Mutations in a nanobody directed at a bacterial pyridoxamine 5'-phosphate oxidase domain protein

The starting design was a nanobody modelled with its three CDR loops and part of its framework against a bacterial pyridoxamine 5'-phosphate oxidase N-terminal domain-containing protein. All structures were computer models, and effects on binding were calculated from them rather than measured.

Target sequence: MTRAELLAFLRMHRLAVVSTVHGGAPQAAVVGIAVSDNLEIIFDTLTTSRKYQNLRADPHAALAIGWDAEQTAQVEGVADFPSGAEHAACKQVYFAAWPDGPTRETWPNIGYVRIRPNWARLSDFGAMPARIEEMTLP

Starting nanobody: QVQLVESGGGLVQAGGSLRLSCAASGSTVSLDVTGWYRQAPGKERELVAAIGTGSDDEYYADSVKGRFTISRDNAKNTVYLQMNSLKPEDTAVYYCAALSDSRLRLYWGQGTQVTVSS

Here is the predicted structure of the unmutated complex.
């Protein structure tokens, strides 16, 4: 699997399940995602949400992306919370995928999370033979 | 089924006051992050005020700052918009909106008419 193939698959999907950790226990939520050219996964959320506070305390995250047609991507990575110019760049990537994003940009408690992947697996059980491919990312 | 229910609209003379209320119907929907939009005839819907979870965590459009106050009563699970010193240009349908924690989607009420006569 190439980085370009992974990027193309991730960009076919608007939603992910993000798994976060709270005191050693997993928690999961659905988020709307955008994916940068550098395979960074960006979503907005409320800064008061469990997922946001969990990632502030422990930035390790796992994502499931795509679950239709016997195909799924699993992504593991580390969250950060961009500021300054990186914040503006992340917002532009997010708004390109989610045109309603600007309508809520000025609301209180809106935060943006960037997941920087370090591992991914693409599973395609619709293929003959089935494809299961992994890669380590920087 | 979740619905936001606005109340408190009506006809008022310029310089008068109204208080709008927003409550969630038949649900445990959180009003932790809630806002008021308005839409005048022929215009786009605009955010007027919003309230978050923190102390003093409020937003006001420049056109209403100093005249409108958003507040929350947690015991009643209700958000209010106190509108003072009303002007004819405040005439609009006012909509309550809340942000869903799941995918950050807006839930909308059906709106309440506010008419300010000169």
């Amino acid at each position: 699997m190439t980085r370009a193939e992974l990027l193309a698959f991730l960009r076919m999907h608007r939603l992910a399940v993000v798994s976060t950790v709270h005191g050693g226990a997993p928690q999961a939520a659905v988020v709307g995602i955008a994916v940068s050219d550098n395979l960074e996964i960006i979503f907005d959320t409320l800064t008061t949400s469990r997922k946001y506070q969990n990632l502030r305390a422990d930035p390790h995250a796992a994502l499931a992306i795509g679950w239709d047609a016997e195909q799924t991507a699993q992504v593991e990575g580390v969250a950060d919370f961009p500021s300054g110019a990186e914040h503006a760049a992340c917002k532009q990537v997010y708004f390109a995928a989610w045109p309603d994003g600007p309508t809520r940009e000025t609301w209180p408690n809106i935060g943006y999370v960037r997941i920087r992947p370090n591992w991914a697996r693409l599973s395609d059980f619709g293929a003959m033979p089935a494809r299961i491919e992994e890669m380590t990312l920087p | 089924q979740v619905q936001l229910v606005e109340s408190g609209g009506g006809l008022v003379q310029a310089g008068g006051s109204l208080r709008l209320s927003c409550a969630a119907s038949g649900s445990t929907v959180s009003l932790d992050v809630t806002g008021w939009y308005r839409q005048a005839p022929g215009k786009e819907r605009e955010l007027v005020a919003a309230i978050g979870t923190g102390s003093d965590d409020e937003y006001y459009a420049d056109s209403v700052k100093g005249r409108f106050t958003i507040s929350r009563d947690n015991a009643k699970n209700t958000v209010y918009l106190q509108m003072n010193s009303l002007k004819p240009e405040d005439t609009a349908v006012y909509y309550c909106a809340a942000l869903s924690d799941s995918r950050l989607r807006l839930y909308w009420g059906q709106g309440t008419q506010v008419t300010v006569s000169s």

Numbering runs sequentially along each chain, not by an antibody scheme. The target's loop residue Trp107 lay among nanobody Val33, Tyr37, Leu47, Ala50, Ala97, Leu99 and Leu106. In CDR2, Thr53 and Asp57 hydrogen-bonded to target Asn109. In CDR3, Asp101 formed a salt bridge with target Lys51, and Leu104 rested against target Asp44, Thr45, Leu46, Arg104 and Ile110. Each variant was made from, and compared with, the best design so far, called the working design. Residues below belong to the nanobody unless assigned to the target.

1. The CDR3 mutation p.Ser102Thr was predicted to boost binding. Serine had grazed target Val30, Val31 and Lys51, and threonine grazed only Val30 and Lys51, while Arg103 left target Val30. These contacts did not explain the gain. The variant became the working design.

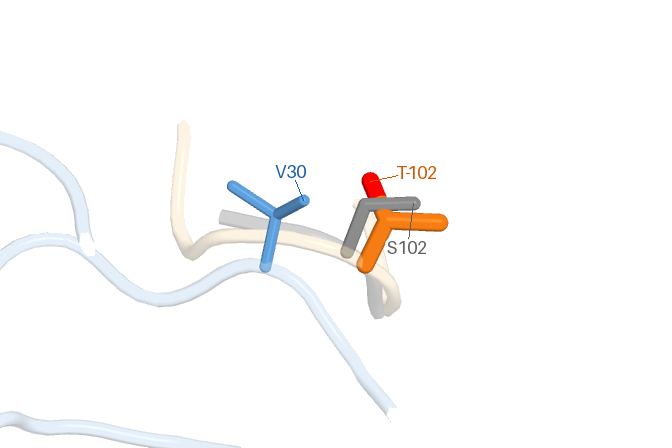
p.Ser102Thr beside target Val30, with the old side chain gray, the new one orange and target residues blue. In every panel, a dashed line is a polar contact in that particular model; a bond that most other predictions lack is treated as absent in the text.

2. The calculation strongly disfavored p.Ala97Trp. Alanine, at the base of CDR3, had lain against target Trp107, and the variant had no reliable pose. A second indole ring probably could not fit where a methyl group had sufficed.

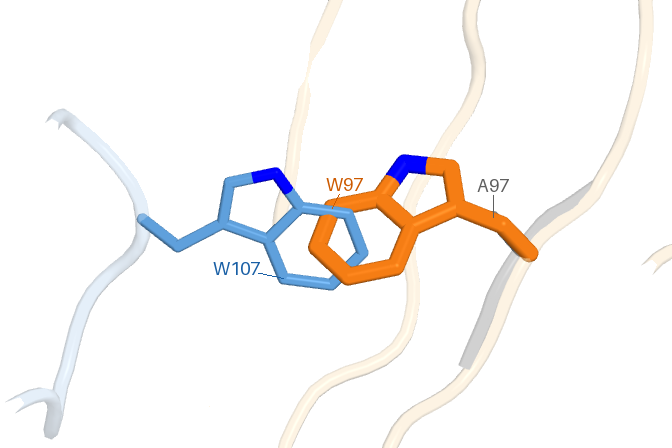
p.Ala97Trp near target Trp107, overlaid on the earlier pose.

3. Together, p.Gly35Phe + p.Asp57Glu + p.Leu99Ile were predicted to be highly deleterious. Gly35 had skirted target Trp107, Asp57 had hydrogen-bonded to target Asn109, and Leu99 had contacted target Leu46 and Trp107. No dependable pose emerged. Crowding by phenylalanine was plausible, but no mutation was isolated.

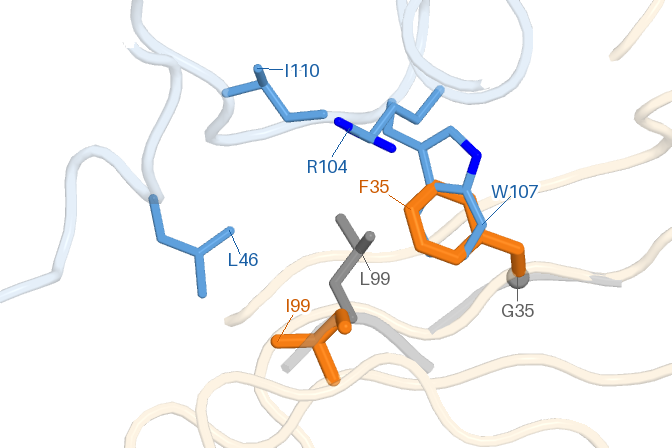
p.Leu99Ile and p.Gly35Phe near target Leu46 and Trp107, overlaid on the earlier pose.

4. The combination p.Tyr59Leu + p.Thr102Met + p.Leu104Arg was predicted to diminish binding. Leu59 only brushed target Thr106, where tyrosine had packed, and Met102 made no lasting contact. The new arginine met target Val31 instead of leucine's site around target Leu46 and Ile110. Lost nonpolar packing may have contributed.

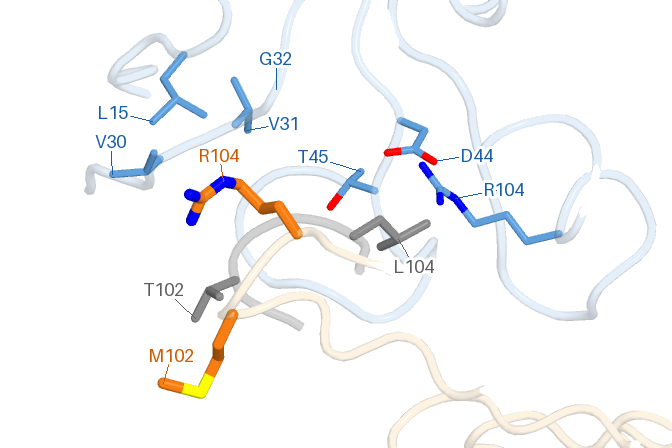
p.Leu104Arg and p.Thr102Met with target Val30, Val31, Asp44 and Thr45.

5. For p.Val33Asp + p.Gly35Met + p.Arg103Phe, the prediction was sharply diminished binding. Val33 had touched target Leu46, Trp107 and Asn109, and Arg103 target Leu15, but the variant could not be placed with confidence. Charge at 33 or bulk at 35 might have disturbed the nonpolar surroundings of target Trp107.

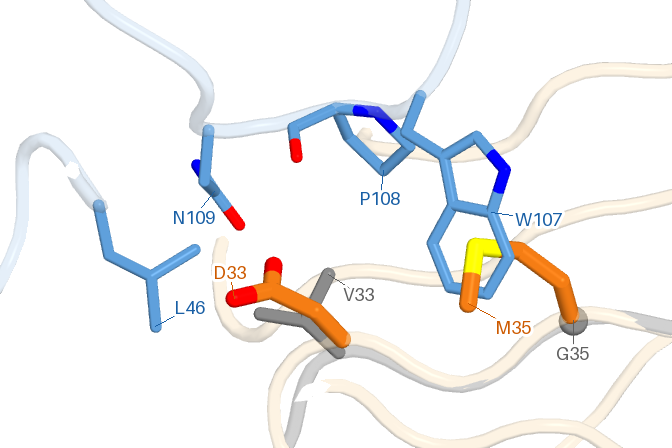
p.Val33Asp and p.Gly35Met near target Leu46, Trp107 and Asn109, overlaid on the earlier pose.

6. On its own, p.Leu104Gln was strongly disfavored by the calculation. Leucine had nestled beside target Leu46 and Ile110, whereas glutamine yielded no trustworthy pose. In this arrangement, the site apparently suited a hydrocarbon better than a polar amide.

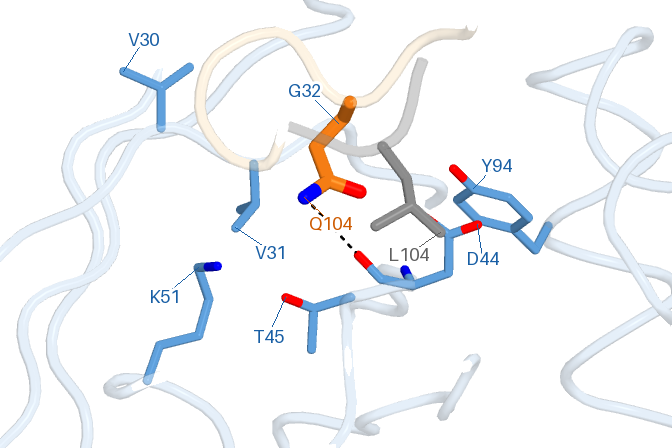
p.Leu104Gln with target Val31, Gly32, Asp44 and Thr45.

7. The CDR2 mutation p.Gly52Arg was predicted to be highly deleterious. Glycine had lain just within reach of target Pro108 and Asn109, and arginine left the pose uncertain. There may have been no room for a long, charged side chain.

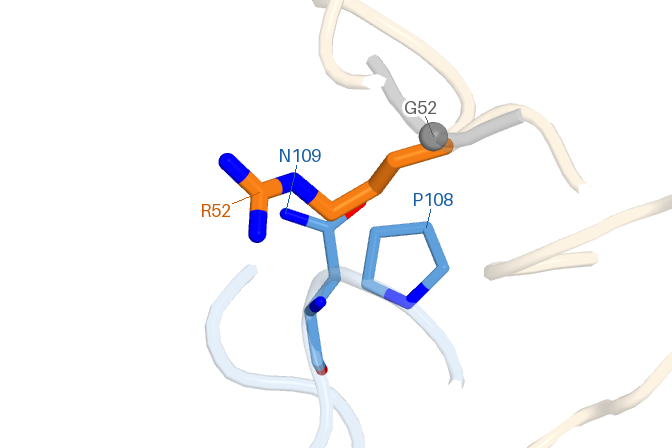
p.Gly52Arg near target Pro108 and Asn109, overlaid on the earlier pose.

8. The calculation favored p.Arg103Leu. Arginine had leaned on target Leu15, whereas leucine settled on the strand residues Val30 and Val31 of the target. Matching these nonpolar side chains probably outweighed the loss of Asp101's backbone hydrogen bond with target Lys51. This variant became the working design.

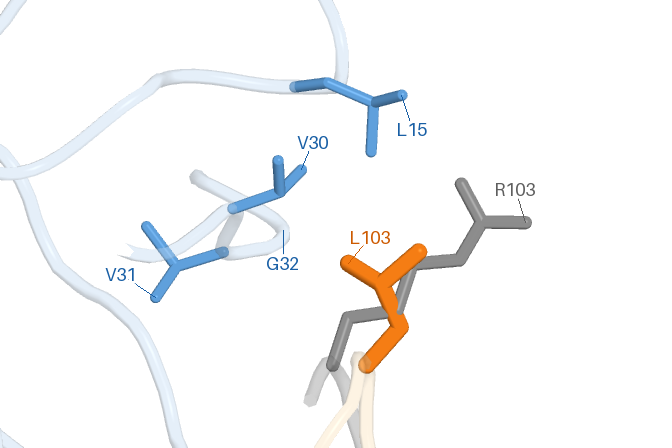
p.Arg103Leu with target Leu15, Val30, Val31 and Gly32.

9. In CDR1, p.Thr34Met was predicted to diminish binding greatly. Both side chains only grazed target Trp107, so the effect seemed indirect. Nearby, Val33 and Thr53 lost contact with target Asn109, although Tyr37 gained a hydrogen bond to the backbone of target Thr103.

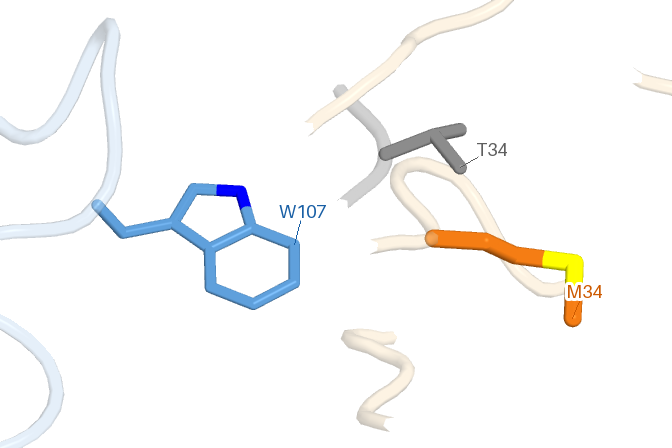
p.Thr34Met beside target Trp107.

10. The set p.Thr34Met + p.Leu104Gln + p.Leu106Thr was also strongly disfavored. The pose shifted, and Gln104 left leucine's site for target Val30 and Val31, hydrogen-bonding to the backbone of target Gly32. Positions 34 and 106 lost touch with target Trp107. The first two mutations had each been disfavored alone, leaving the third's role unclear.

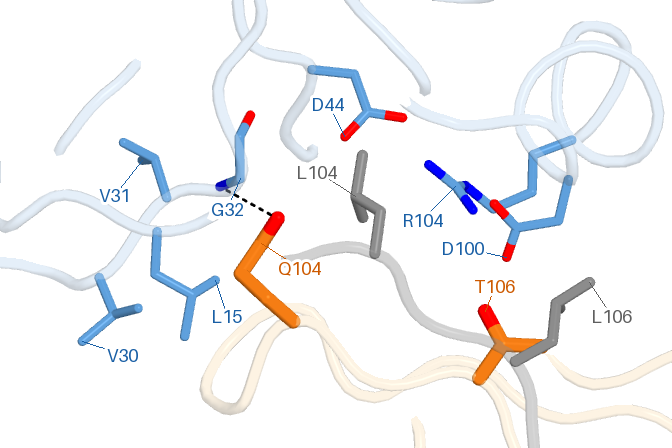
p.Leu104Gln and p.Leu106Thr with target Val30, Val31, Gly32 and Arg104, the old nanobody overlaid on the new pose.

11. Diminished binding was predicted for p.Thr34Phe + p.Gly35Val + p.Leu99Phe. Phe34 made no stable contact. Val35 pressed on target Trp107, and Phe99 kept that contact but lost target Leu46. Tyr37 and Leu47 no longer packed against the tryptophan, suggesting that added bulk had displaced its framework partners.

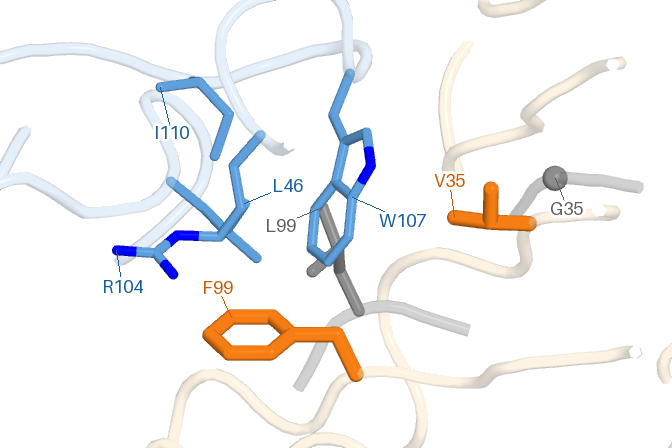
p.Leu99Phe and p.Gly35Val with target Leu46, Arg104, Trp107 and Ile110.

12. The combination p.Val33Leu + p.Thr102Asp + p.Leu106Thr was predicted to boost binding greatly. The pose shifted, and Leu33 covered target Trp107 and Pro108, giving up valine's contacts with target Leu46 and Asn109. Asp102 merely brushed target Val30, and the new threonine stayed against target Trp107. Asp32 reached target Leu46, Tyr59 met target Pro108, and Tyr37 hydrogen-bonded to target Thr106, while Thr53 lost its contacts. A better fit around the target loop may have been responsible, though no single mutation could be credited. All three entered the working design.

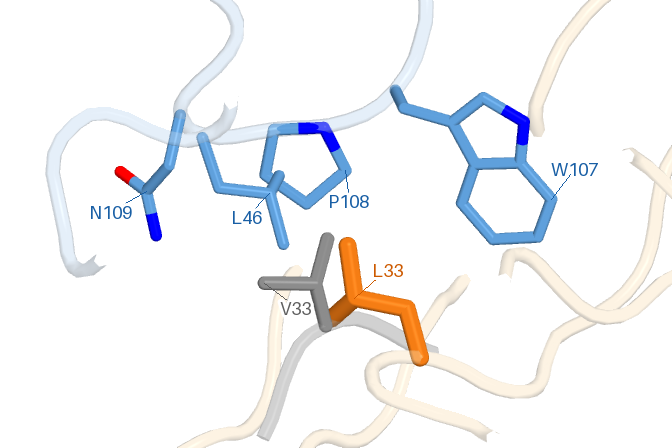
p.Val33Leu with target Leu46, Trp107, Pro108 and Asn109.

13. The calculation strongly disfavored p.Tyr59Arg. Tyrosine had packed against target Pro108 and hydrogen-bonded to target Asn109. Arginine retained the proline contact but bonded to the backbone of target Thr106 instead, and Leu99 parted from target Trp107. The rigid aromatic ring probably supported this loop better.

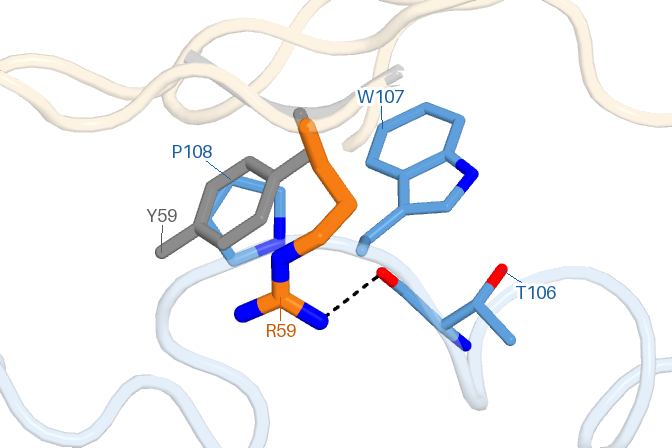
p.Tyr59Arg with target Thr106, Trp107 and Pro108, the old nanobody overlaid on the new pose.

14. The set p.Val29Ser + p.Thr34Met + p.Leu104Gln was predicted to be neutral and was not retained. Position 29 stayed clear of the target, and position 34 still grazed target Trp107. In the shifted pose, Leu104 had packed only on target Val31. Glutamine reached target Leu15 and Trp98 and hydrogen-bonded to target Tyr94 and the Gly32 backbone. These polar partners may explain why it was now tolerated.

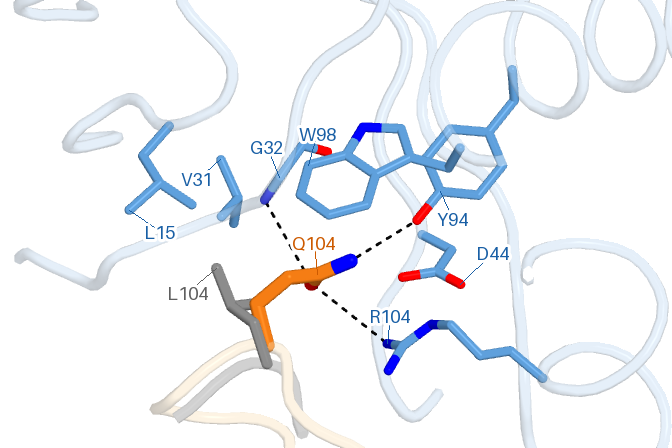
p.Leu104Gln with target Leu15, Gly32, Tyr94 and Trp98.

15. A large loss of binding was predicted for p.Thr34Lys + p.Asp101Arg + p.Leu104Val. Asp101 had hydrogen-bonded to target Thr45 and the Leu46 backbone and paired with target Lys51, whereas arginine scarcely reached this site. Val104 lost target Val31, and Lys34 remained marginal. Charge reversal beside the target lysine was a likely contributor.

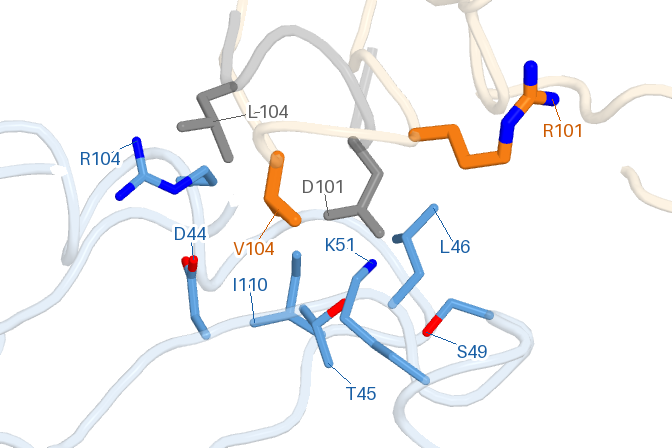
p.Leu104Val and p.Asp101Arg with target Thr45, Leu46 and Lys51.

16. Tested alone in the current working design, p.Thr34Met was predicted to be neutral and was not kept. Methionine, like threonine, only brushed target Trp107, whose hydrogen bond with Tyr37 gave way to one with nanobody Thr106. The contrast with variant 9 suggested that the mutation's cost depended on the surrounding sequence and pose.

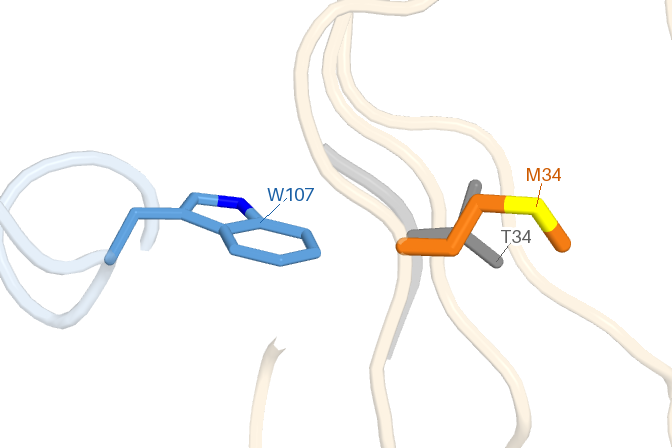
p.Thr34Met next to target Trp107.

17. The single mutation p.Asp101Tyr was predicted to be highly deleterious. Aspartate's network with target Thr45, Leu46 and Lys51 was replaced by no credible pose. Together with variant 15, this suggested that the site needed a compact, negatively charged hydrogen-bond acceptor.

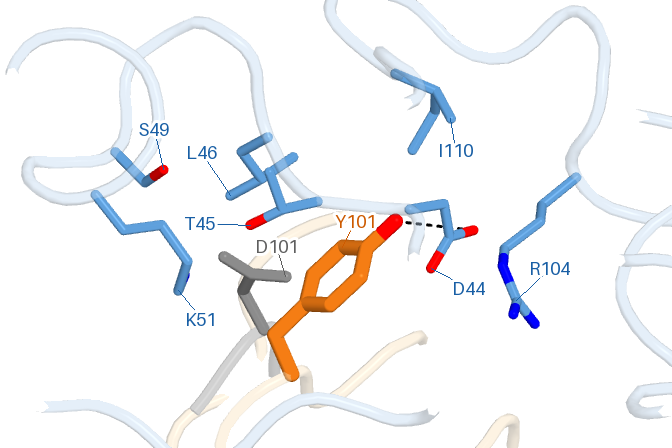
p.Asp101Tyr with target Thr45, Leu46 and Lys51.

18. The calculation strongly disfavored p.Thr34Leu + p.Ala50Leu + p.Leu104Asn. Leu34 lost its light touch on target Trp107, while Leu50, like alanine, contacted target Trp107 and Pro108. Asn104 exchanged target Val31 for Gly32 and a hydrogen bond to target Arg104. The contacts did not account for so large a loss.

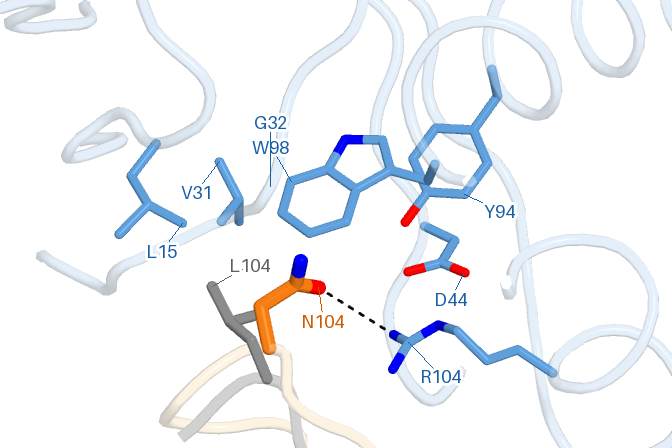
p.Leu104Asn with target Val31, Gly32 and Arg104.

The best design overall was variant 12, which differed from the start by p.Val33Leu + p.Ser102Asp + p.Arg103Leu + p.Leu106Thr. It was predicted to bind far better than the starting design, and its interface was modelled with confidence.

Final nanobody: QVQLVESGGGLVQAGGSLRLSCAASGSTVSLDLTGWYRQAPGKERELVAAIGTGSDDEYYADSVKGRFTISRDNAKNTVYLQMNSLKPEDTAVYYCAALSDDLLRTYWGQGTQVTVSS

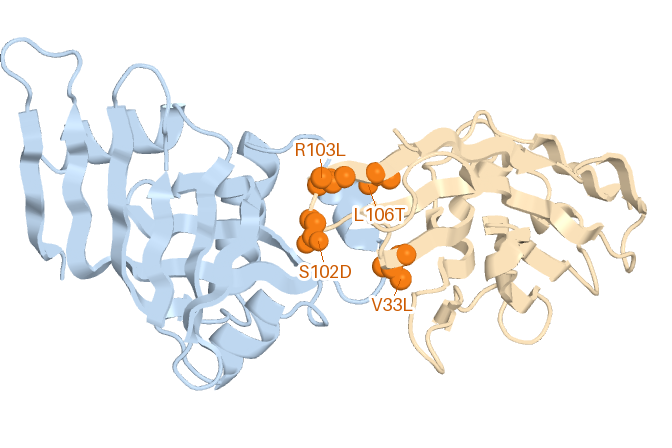
The final complex, with the target pale blue, the nanobody pale orange and side chains that differ from the start as orange spheres.

For this target, the predictions favor a close, largely nonpolar enclosure of its Trp107 and Pro108. Leu33, Leu47, Ala50, Ala97, Leu99 and Thr106 of the nanobody provide it, with Tyr37 and Tyr59 adding both aromatic packing and hydrogen bonds. A second anchor is Asp101, whose carboxylate suits target Thr45, the Leu46 backbone and Lys51. Leucine is favored over arginine at nanobody position 103, near the target's valines. Leucine also serves at 104, where glutamine was tolerated only in the final design's background.

The predictions argue against enlarging Gly52 or Ala97, replacing Asp101 with a bulky or positive residue, or putting arginine at 59. Larger side chains at 35 and 50 were also disfavored, though only in combinations, and no variant altered at 34 brought a predicted gain.